Substitutions in an antibody Fv against a Desulfurellales cytoplasmic protein

The Fv covers a helix and the following loop on a cytoplasmic protein from Desulfurellales, plus a neighboring charged patch. The target sequence may be a single domain of that protein. All structures and binding changes here are computed predictions, not observations.

Target: MKTLFYVLKDPSNTMDYYHLFLNVKDLRKKNYDVKIILEGYATSVVQKMSDKNHPLNAAYEDIKGSIVAVCKGCAIATKSLEAAEAQGLPVIGNLDNHVALEPFIKDGYNIIVF

Starting Fv: VH: EVQLQESGPSLVKPSQTLSLTCSVTGDSNTSDGLSWIRKFPGNKLEYMGYINYDDSTNYHPSLKSRISITRDTSKNQHYLQLSSVTTEDTATYYCANMALDYWGEGTLVTVSA VL: DIVLTQSPATLSVTPGDSVSLSCRASQSIESKLHWYQQKSHESPRLLIKYASDLESGIPSRFSGSGSGTDFTLSINSVETEDFGMYFCQQRKKMPLTFGGGTKLEIK

The predicted pose of the binder on its target:
Amino acid sequence: MKTLFYVLKDPSNTMDYYHLFLNVKDLRKKNYDVKIILEGYATSVVQKMSDKNHPLNAAYEDIKGSIVAVCKGCAIATKSLEAAEAQGLPVIGNLDNHVALEPFIKDGYNIIVF
Amino acid sequence: EVQLQESGPSLVKPSQTLSLTCSVTGDSNTSDGLSWIRKFPGNKLEYMGYINYDDSTNYHPSLKSRISITRDTSKNQHYLQLSSVTTEDTATYYCANMALDYWGEGTLVTVSA
Amino acid sequence: DIVLTQSPATLSVTPGDSVSLSCRASQSIESKLHWYQQKSHESPRLLIKYASDLESGIPSRFSGSGSGTDFTLSINSVETEDFGMYFCQQRKKMPLTFGGGTKLEIK
């Protein structure tokens, strides 16, 4: 089962992100193909949750390997571009500086908007 | 389970272009990006740059005028080209994933007349 | 560019000794420092992420500490397989940079 989380929520929604990360971790443990795209205000997750003092830092680090794209245009707007690059996260802008979904649809991912 | 292997000439003459290939095996779909790193004699490491799956690149500023990183997804290969080499480009060249937690074996390239 | 200065350049020890390796950054990198080990004829191996987080599969005798500009890699009771080069790397800003390395060798 191929699952893609298209994540848009502002990282100030820490309770929502806790549940997201919990399910991503569980699905990965069960050998599901799980991927995350960070869009909009969600691109600031890479800056804010990479801080070791952030309450979700450990959970973020556990699931960071599932992040396949950080939207380039949105990361510039949220001042998160450098943080994404330094962490080795894919900064993607293949649809007019934003992330194209078509390749994942073509590859059969079930898309869940968060 | 992904394996990275560098290949290319071990000797390059000054002023020529150094060309290396990184072959990716064990996972035929390499949606992840790839980085190139080199280690000089004397154990100095330099991060050279990366390429993402959308072919966007980021290069070390000191190499920007001479470096090109490209890929061919049909062959699961990535390429490094470094133009106008000098003896100071003598190094062991590595490819690695973007997080730098998974590296190839490295290949020594000597630049000598 | 962020410069990382490692000291000492060489550390000669007997197996069983406990040692500390230093890495100093030219500006604050928060906790965004990684440590690598490289043995002769091998590729670099990630040991520690984010100053103190031990990578999976790395022995617990390795530990890291520090934040800001001063960082330490500690090896409690060095084993013979630990000899080799140790590099710190910052991941705060591009371009990513490495320290000059510390060679850990048998006395």

Numbering is sequential along each chain, not by an antibody scheme. Heavy-chain CDR-H2 lies against the target's Pro90–Asn94 loop, light-chain CDR-L3 against its helical Glu82–Gln87 stretch, and CDR-L2 against its Lys52, Glu61 and Lys64. Each variant is built on and compared with the reference, the best design so far.

Variant 1. Light-chain Ser52Met replaces a hydrogen bond donor or acceptor for target Lys52, and light-chain Arg91Met replaces a residue that rests on target Ala86 and Gln87 and bonds to the Ala86 backbone. For binding, the pair is predicted to be very harmful. No reliable pose emerges. Methionine can supply neither polar contact well, though the two losses cannot be separated.

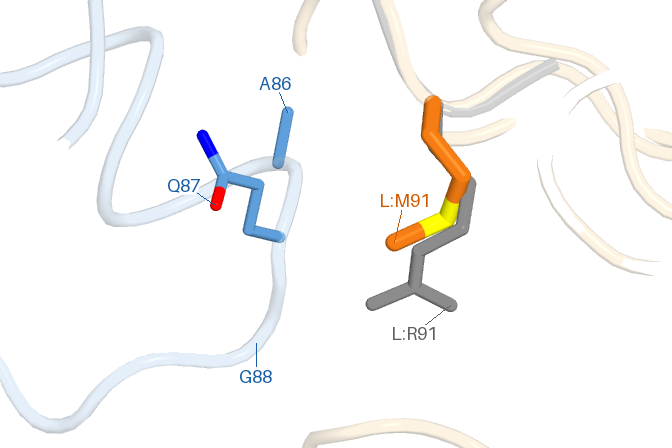
Light-chain Arg91Met, overlaid on the earlier pose by target Ala86, Gln87 and Gly88, with the old side chain gray, the new orange and target residues blue. In every panel, a dashed line is a polar contact in that particular model; a bond that most other predictions lack is treated as absent in the text.

Variant 2. Heavy-chain Met98Gly removes a side chain lying against target Gly88, and light-chain Ser31Asp changes one touching target Lys52. In silico, these should lower affinity sharply. The Fv has no dependable placement. Aspartate beside lysine looks attractive, but may not offset the space left by methionine.

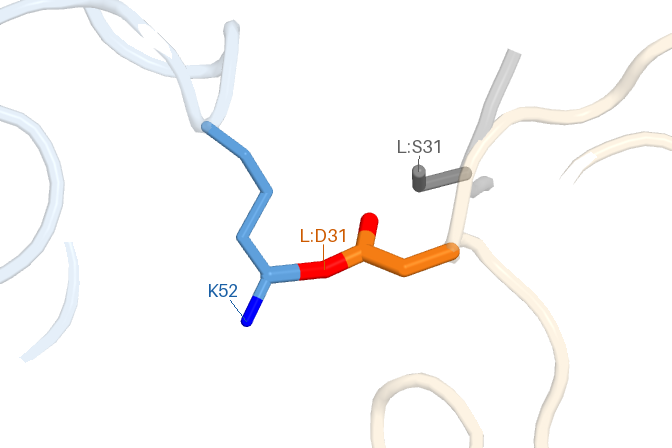
Light-chain Ser31Asp near target Lys52.

Variant 3. Heavy-chain Gly33Arg fills a CDR-H1 position with no steady target contact, while heavy-chain Met98Gly again removes the methionine against target Gly88. In the modelled complex, this is a strongly affinity-enhancing change. Arg33 forms a salt bridge with target Glu85, hydrogen-bonds to the backbones of Glu85 and Leu89, and lies across Gly88 and Pro90. Gly98 only grazes the target, and heavy-chain Asp54 and Asn58 each lose a hydrogen bond. Arginine suits this acid and its nearby carbonyls, and glycine may give it room, but neither is tested alone. This becomes the reference.

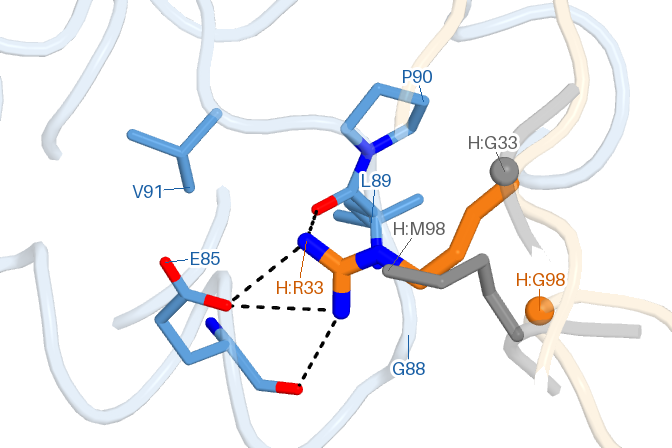
Heavy-chain Gly33Arg and Met98Gly beside target Glu85, Gly88, Leu89 and Pro90.

Variant 4. Heavy-chain Gly98Tyr adds a ring where glycine skims target Gln87 and Gly88, and light-chain Ser52Lys replaces the serine bonded to target Lys52. According to the structural model, this greatly decreases binding. The pose becomes uncertain. Tyrosine may crowd Arg33, and the new lysine may repel the target's.

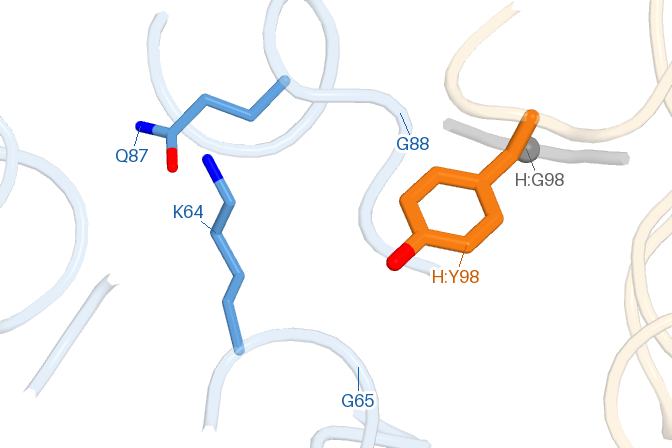
Heavy-chain Gly98Tyr near target Lys64, Gln87 and Gly88.

Variant 5. Heavy-chain Tyr53Lys replaces a CDR-H2 ring nestled against target Ala69, Ile92 and Phe104. Predicted affinity afterwards stands far below that of the reference. No convincing complex forms, probably because a flexible, charged side chain is a poor cover for this hydrophobic patch.

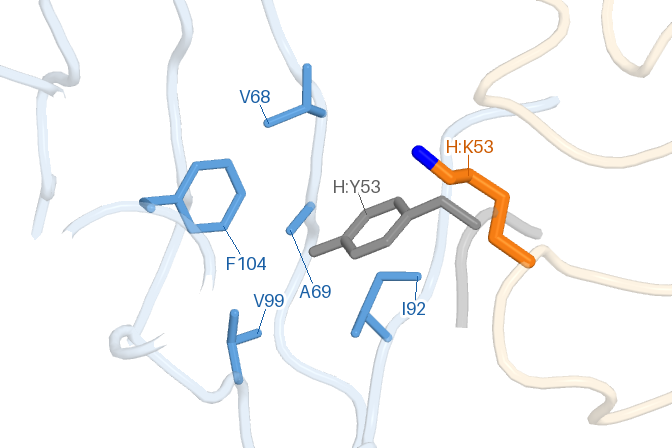
Heavy-chain Tyr53Lys by target Ala69, Ile92 and Phe104.

Variant 6. Heavy-chain Ser56Tyr enlarges a residue that just brushes target Val91. Applied to this binder, it is predicted to be highly detrimental. The tyrosine only grazes target Lys72, and heavy-chain Asp54 regains a hydrogen bond to the target's Gly93 backbone. These contacts do not explain the drop.

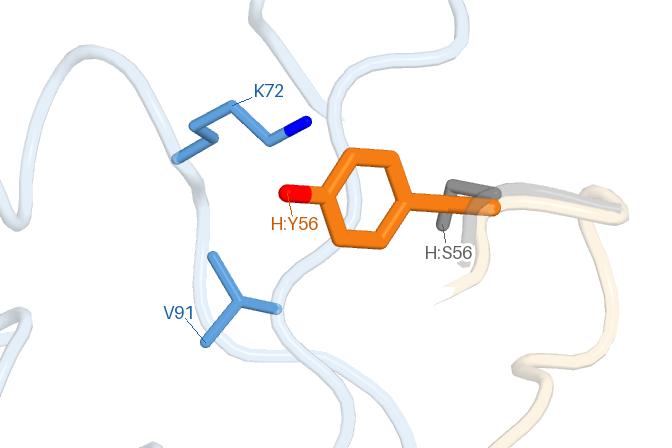
Heavy-chain Ser56Tyr near target Lys72 and Val91.

Variant 7. Heavy-chain Ser31His changes a residue resting on target Val68, and light-chain Lys32Glu reverses a charge in faint contact with target Ser50. For binding, the combination is computed to be very harmful. His31 reaches target Lys35, Val68, Phe104 and Tyr109, but Glu32 finds no steady partner, and heavy-chain Arg33 loses its bond to the target's Glu85 backbone. The wider contact may be outweighed by that loss or by the charge reversal.

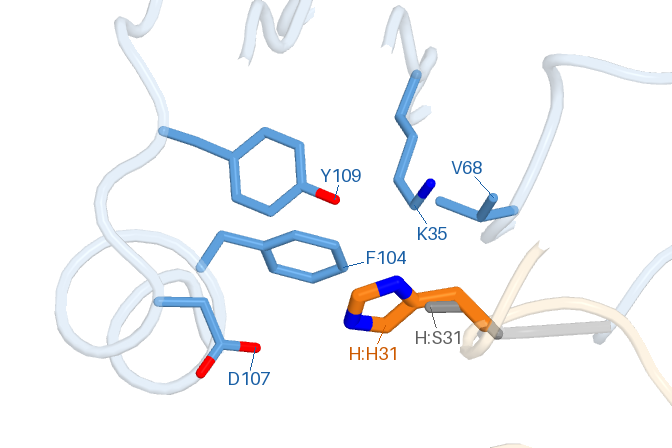
Heavy-chain Ser31His among target Lys35, Val68, Phe104 and Tyr109.

Variant 8. Heavy-chain Asp54Tyr replaces a short acid lying against target Ile92 and Asn94. In silico, it should lower affinity steeply. The model finds no trustworthy pose. The ring may be too large here, or the CDR-H2 turn may depend on aspartate for its shape.

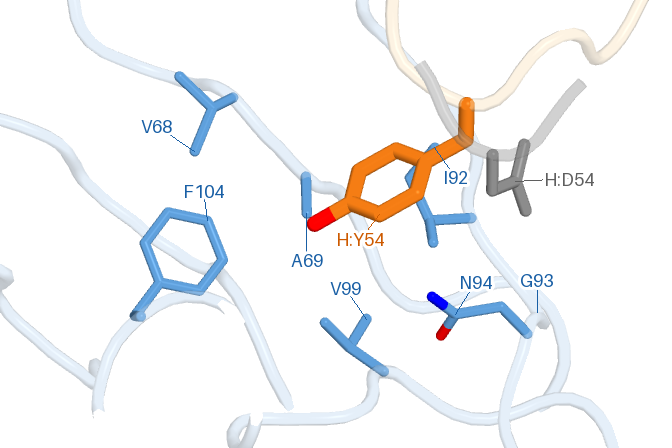
Heavy-chain Asp54Tyr by target Ile92, Gly93 and Asn94.

Variant 9. Heavy-chain Asn29Asp alters a residue skimming target Lys35, Gly65 and Val68, and light-chain Lys92Glu alters one skimming target Glu82 and Ala86. In the predicted complex, this is a strongly affinity-reducing change. Asp29 gains a salt bridge to target Lys35, while Glu92 keeps only a faint touch on Ala86. However, heavy-chain Arg33 loses its salt bridge to target Glu85, and heavy-chain Tyr50 and Tyr53 lose some packing. A peripheral ion pair seems a poor trade for a central one, and Glu92 may also repel target Glu82.

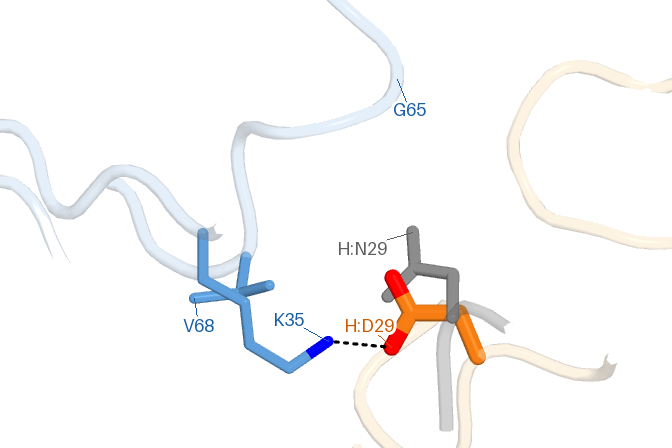
Heavy-chain Asn29Asp near target Lys35, Gly65 and Val68.

Variant 10. Heavy-chain Gly98Arg puts a long side chain beside target Gln87 and Gly88, and light-chain Asp53Thr removes a salt bridge to target Lys52. According to the model, binding decreases greatly. No pose is credible. A second arginine may crowd and repel Arg33, although the lost salt bridge could also contribute.

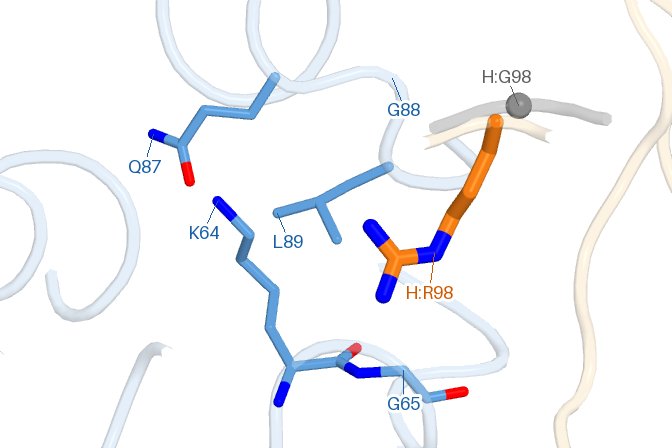
Heavy-chain Gly98Arg near target Gln87, Gly88 and Leu89.

Variant 11. Heavy-chain Ala99Arg extends a CDR-H3 residue that grazes target Gln87 and Gly88, and light-chain Asp53Thr again replaces the acid paired with target Lys52. Computed affinity stands above that of the reference. Arg99 lies along target Lys64 and Gly65, and Thr53 hydrogen-bonds to Lys52. The salt bridge thus seems dispensable, which points to Arg98 as the problem in variant 10. Both substitutions enter the reference, with the credit unassigned.

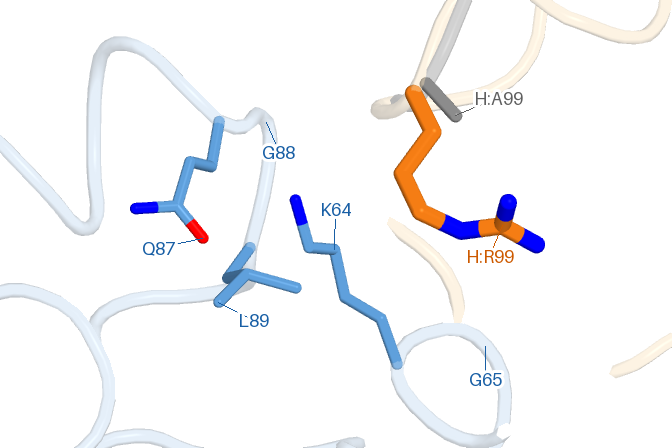
Heavy-chain Ala99Arg beside target Lys64 and Gly65.

Variant 12. Heavy-chain Ser56Arg changes the serine brushing target Val91, and light-chain Arg91Lys changes the arginine now bonded to the target's Ala86 and Gln87 backbones. Applied together, they are predicted to be severely detrimental. The Fv cannot be placed reliably. Lysine keeps the charge but lacks the broad guanidinium group that can span two carbonyls. Enlarging Ser56 is already costly in variant 6, so either substitution could be responsible.

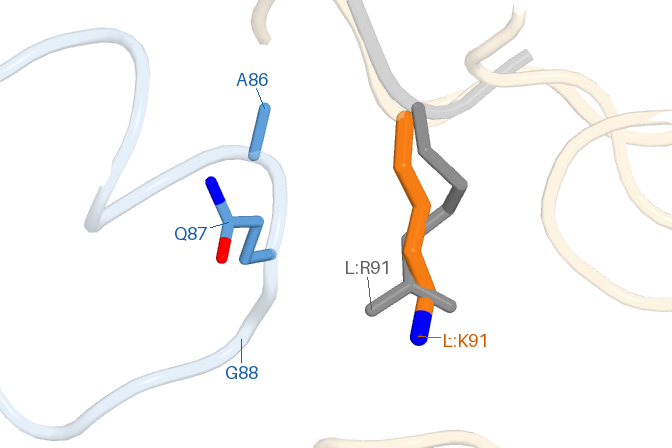
Light-chain Arg91Lys, overlaid on the earlier pose by target Ala86, Gln87 and Gly88.

Variant 13. Heavy-chain Ser31Tyr replaces the serine resting on target Val68. For binding, it is predicted to be beneficial. Tyr31 fits against target Lys35, Val68, Phe104 and Tyr109 and hydrogen-bonds to Asp107, while heavy-chain Asn29 loses a bond to Lys35. The ring probably covers nonpolar surface as its hydroxyl reaches the acid. Histidine in variant 7 touches the same patch, but lacks that bond and comes with a second substitution. Tyr31 joins the reference.

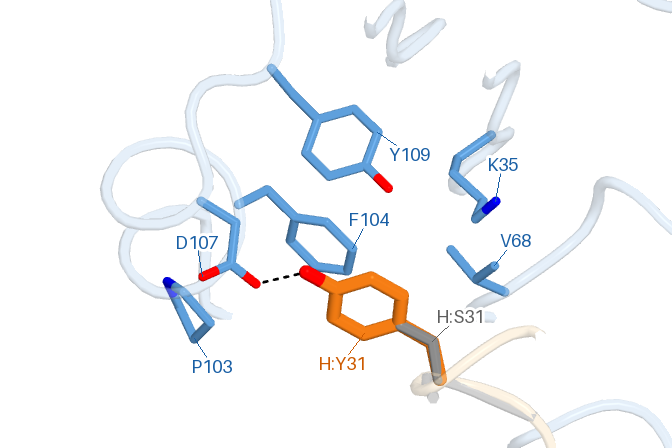
Heavy-chain Ser31Tyr among target Lys35, Val68, Phe104, Asp107 and Tyr109.

Variant 14. Heavy-chain Asn52Trp replaces a residue that sits on target Pro90 and Ile92 and bonds to the Val91 backbone. In silico, it should lower affinity drastically. No well-defined pose remains. The indole likely overfills the site and cannot reproduce the amide's hydrogen bond.

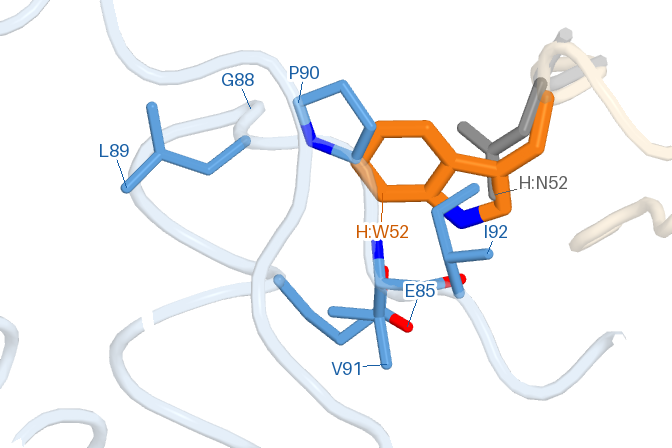
Heavy-chain Asn52Trp, overlaid on the earlier pose by target Pro90, Val91 and Ile92.

Variant 15. Heavy-chain Arg99Ala trims the arginine lying against target Lys64. In the modelled complex, this is a roughly affinity-neutral change. Alanine only grazes target Gln87 and Gly88. Arg99 therefore seems to add little here, and the gain in variant 11 may owe more to light-chain Thr53, which is never tested alone. The reference keeps Arg99.

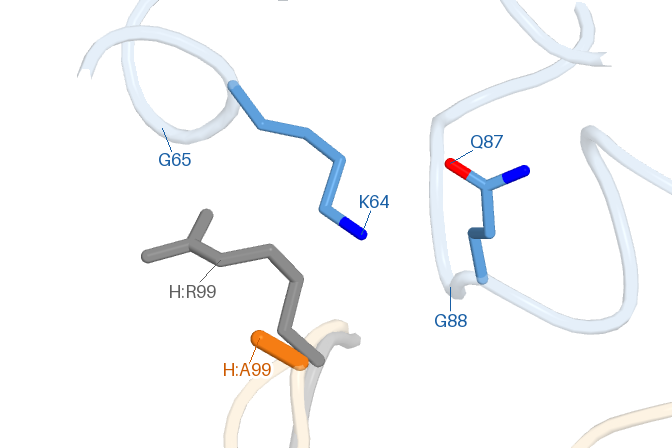
Heavy-chain Arg99Ala near target Lys64, Gln87 and Gly88.

The best design is variant 13, carrying heavy-chain Ser31Tyr, Gly33Arg, Met98Gly and Ala99Arg with light-chain Asp53Thr. Its interface is confidently modelled, and its predicted binding is far better than that of the starting Fv.

Final Fv: VH: EVQLQESGPSLVKPSQTLSLTCSVTGDSNTYDRLSWIRKFPGNKLEYMGYINYDDSTNYHPSLKSRISITRDTSKNQHYLQLSSVTTEDTATYYCANGRLDYWGEGTLVTVSA VL: DIVLTQSPATLSVTPGDSVSLSCRASQSIESKLHWYQQKSHESPRLLIKYASTLESGIPSRFSGSGSGTDFTLSINSVETEDFGMYFCQQRKKMPLTFGGGTKLEIK

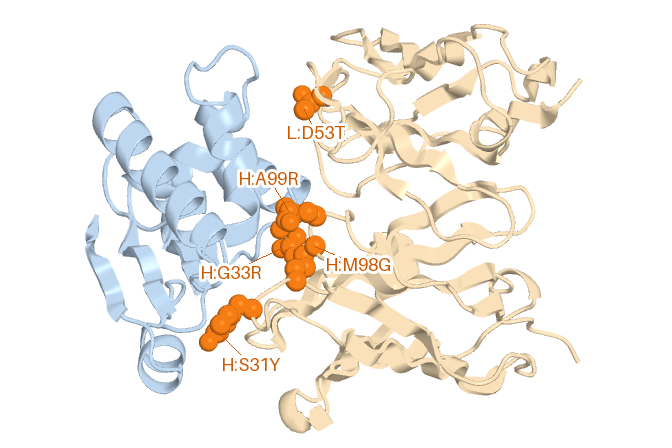
The final complex, with the target pale blue, the Fv pale orange and side chains that differ from the start as orange spheres.

The predictions favor arginines at heavy-chain 33 and light-chain 91 to engage target Glu85 and the backbone from Glu85 to Leu89, with glycine at heavy-chain 98 alongside. They favor tyrosines at heavy-chain 31 and 53 over the target's Val68, Ile92, Phe104 and Tyr109, and compact, polar heavy-chain Asn52 and Asp54 along its Pro90–Asn94 loop. Near target Lys52, small hydroxyl side chains at light-chain 52 and 53 appear sufficient, and heavy-chain 99 accepts alanine or arginine. They disfavor bulk at heavy-chain 52, 54 and 56, and lysine in place of heavy-chain Tyr53. On weaker evidence from paired substitutions, they also disfavor large residues at heavy-chain 98, glutamate at light-chain 32 or 92, and peripheral contacts gained at the expense of those to target Glu85.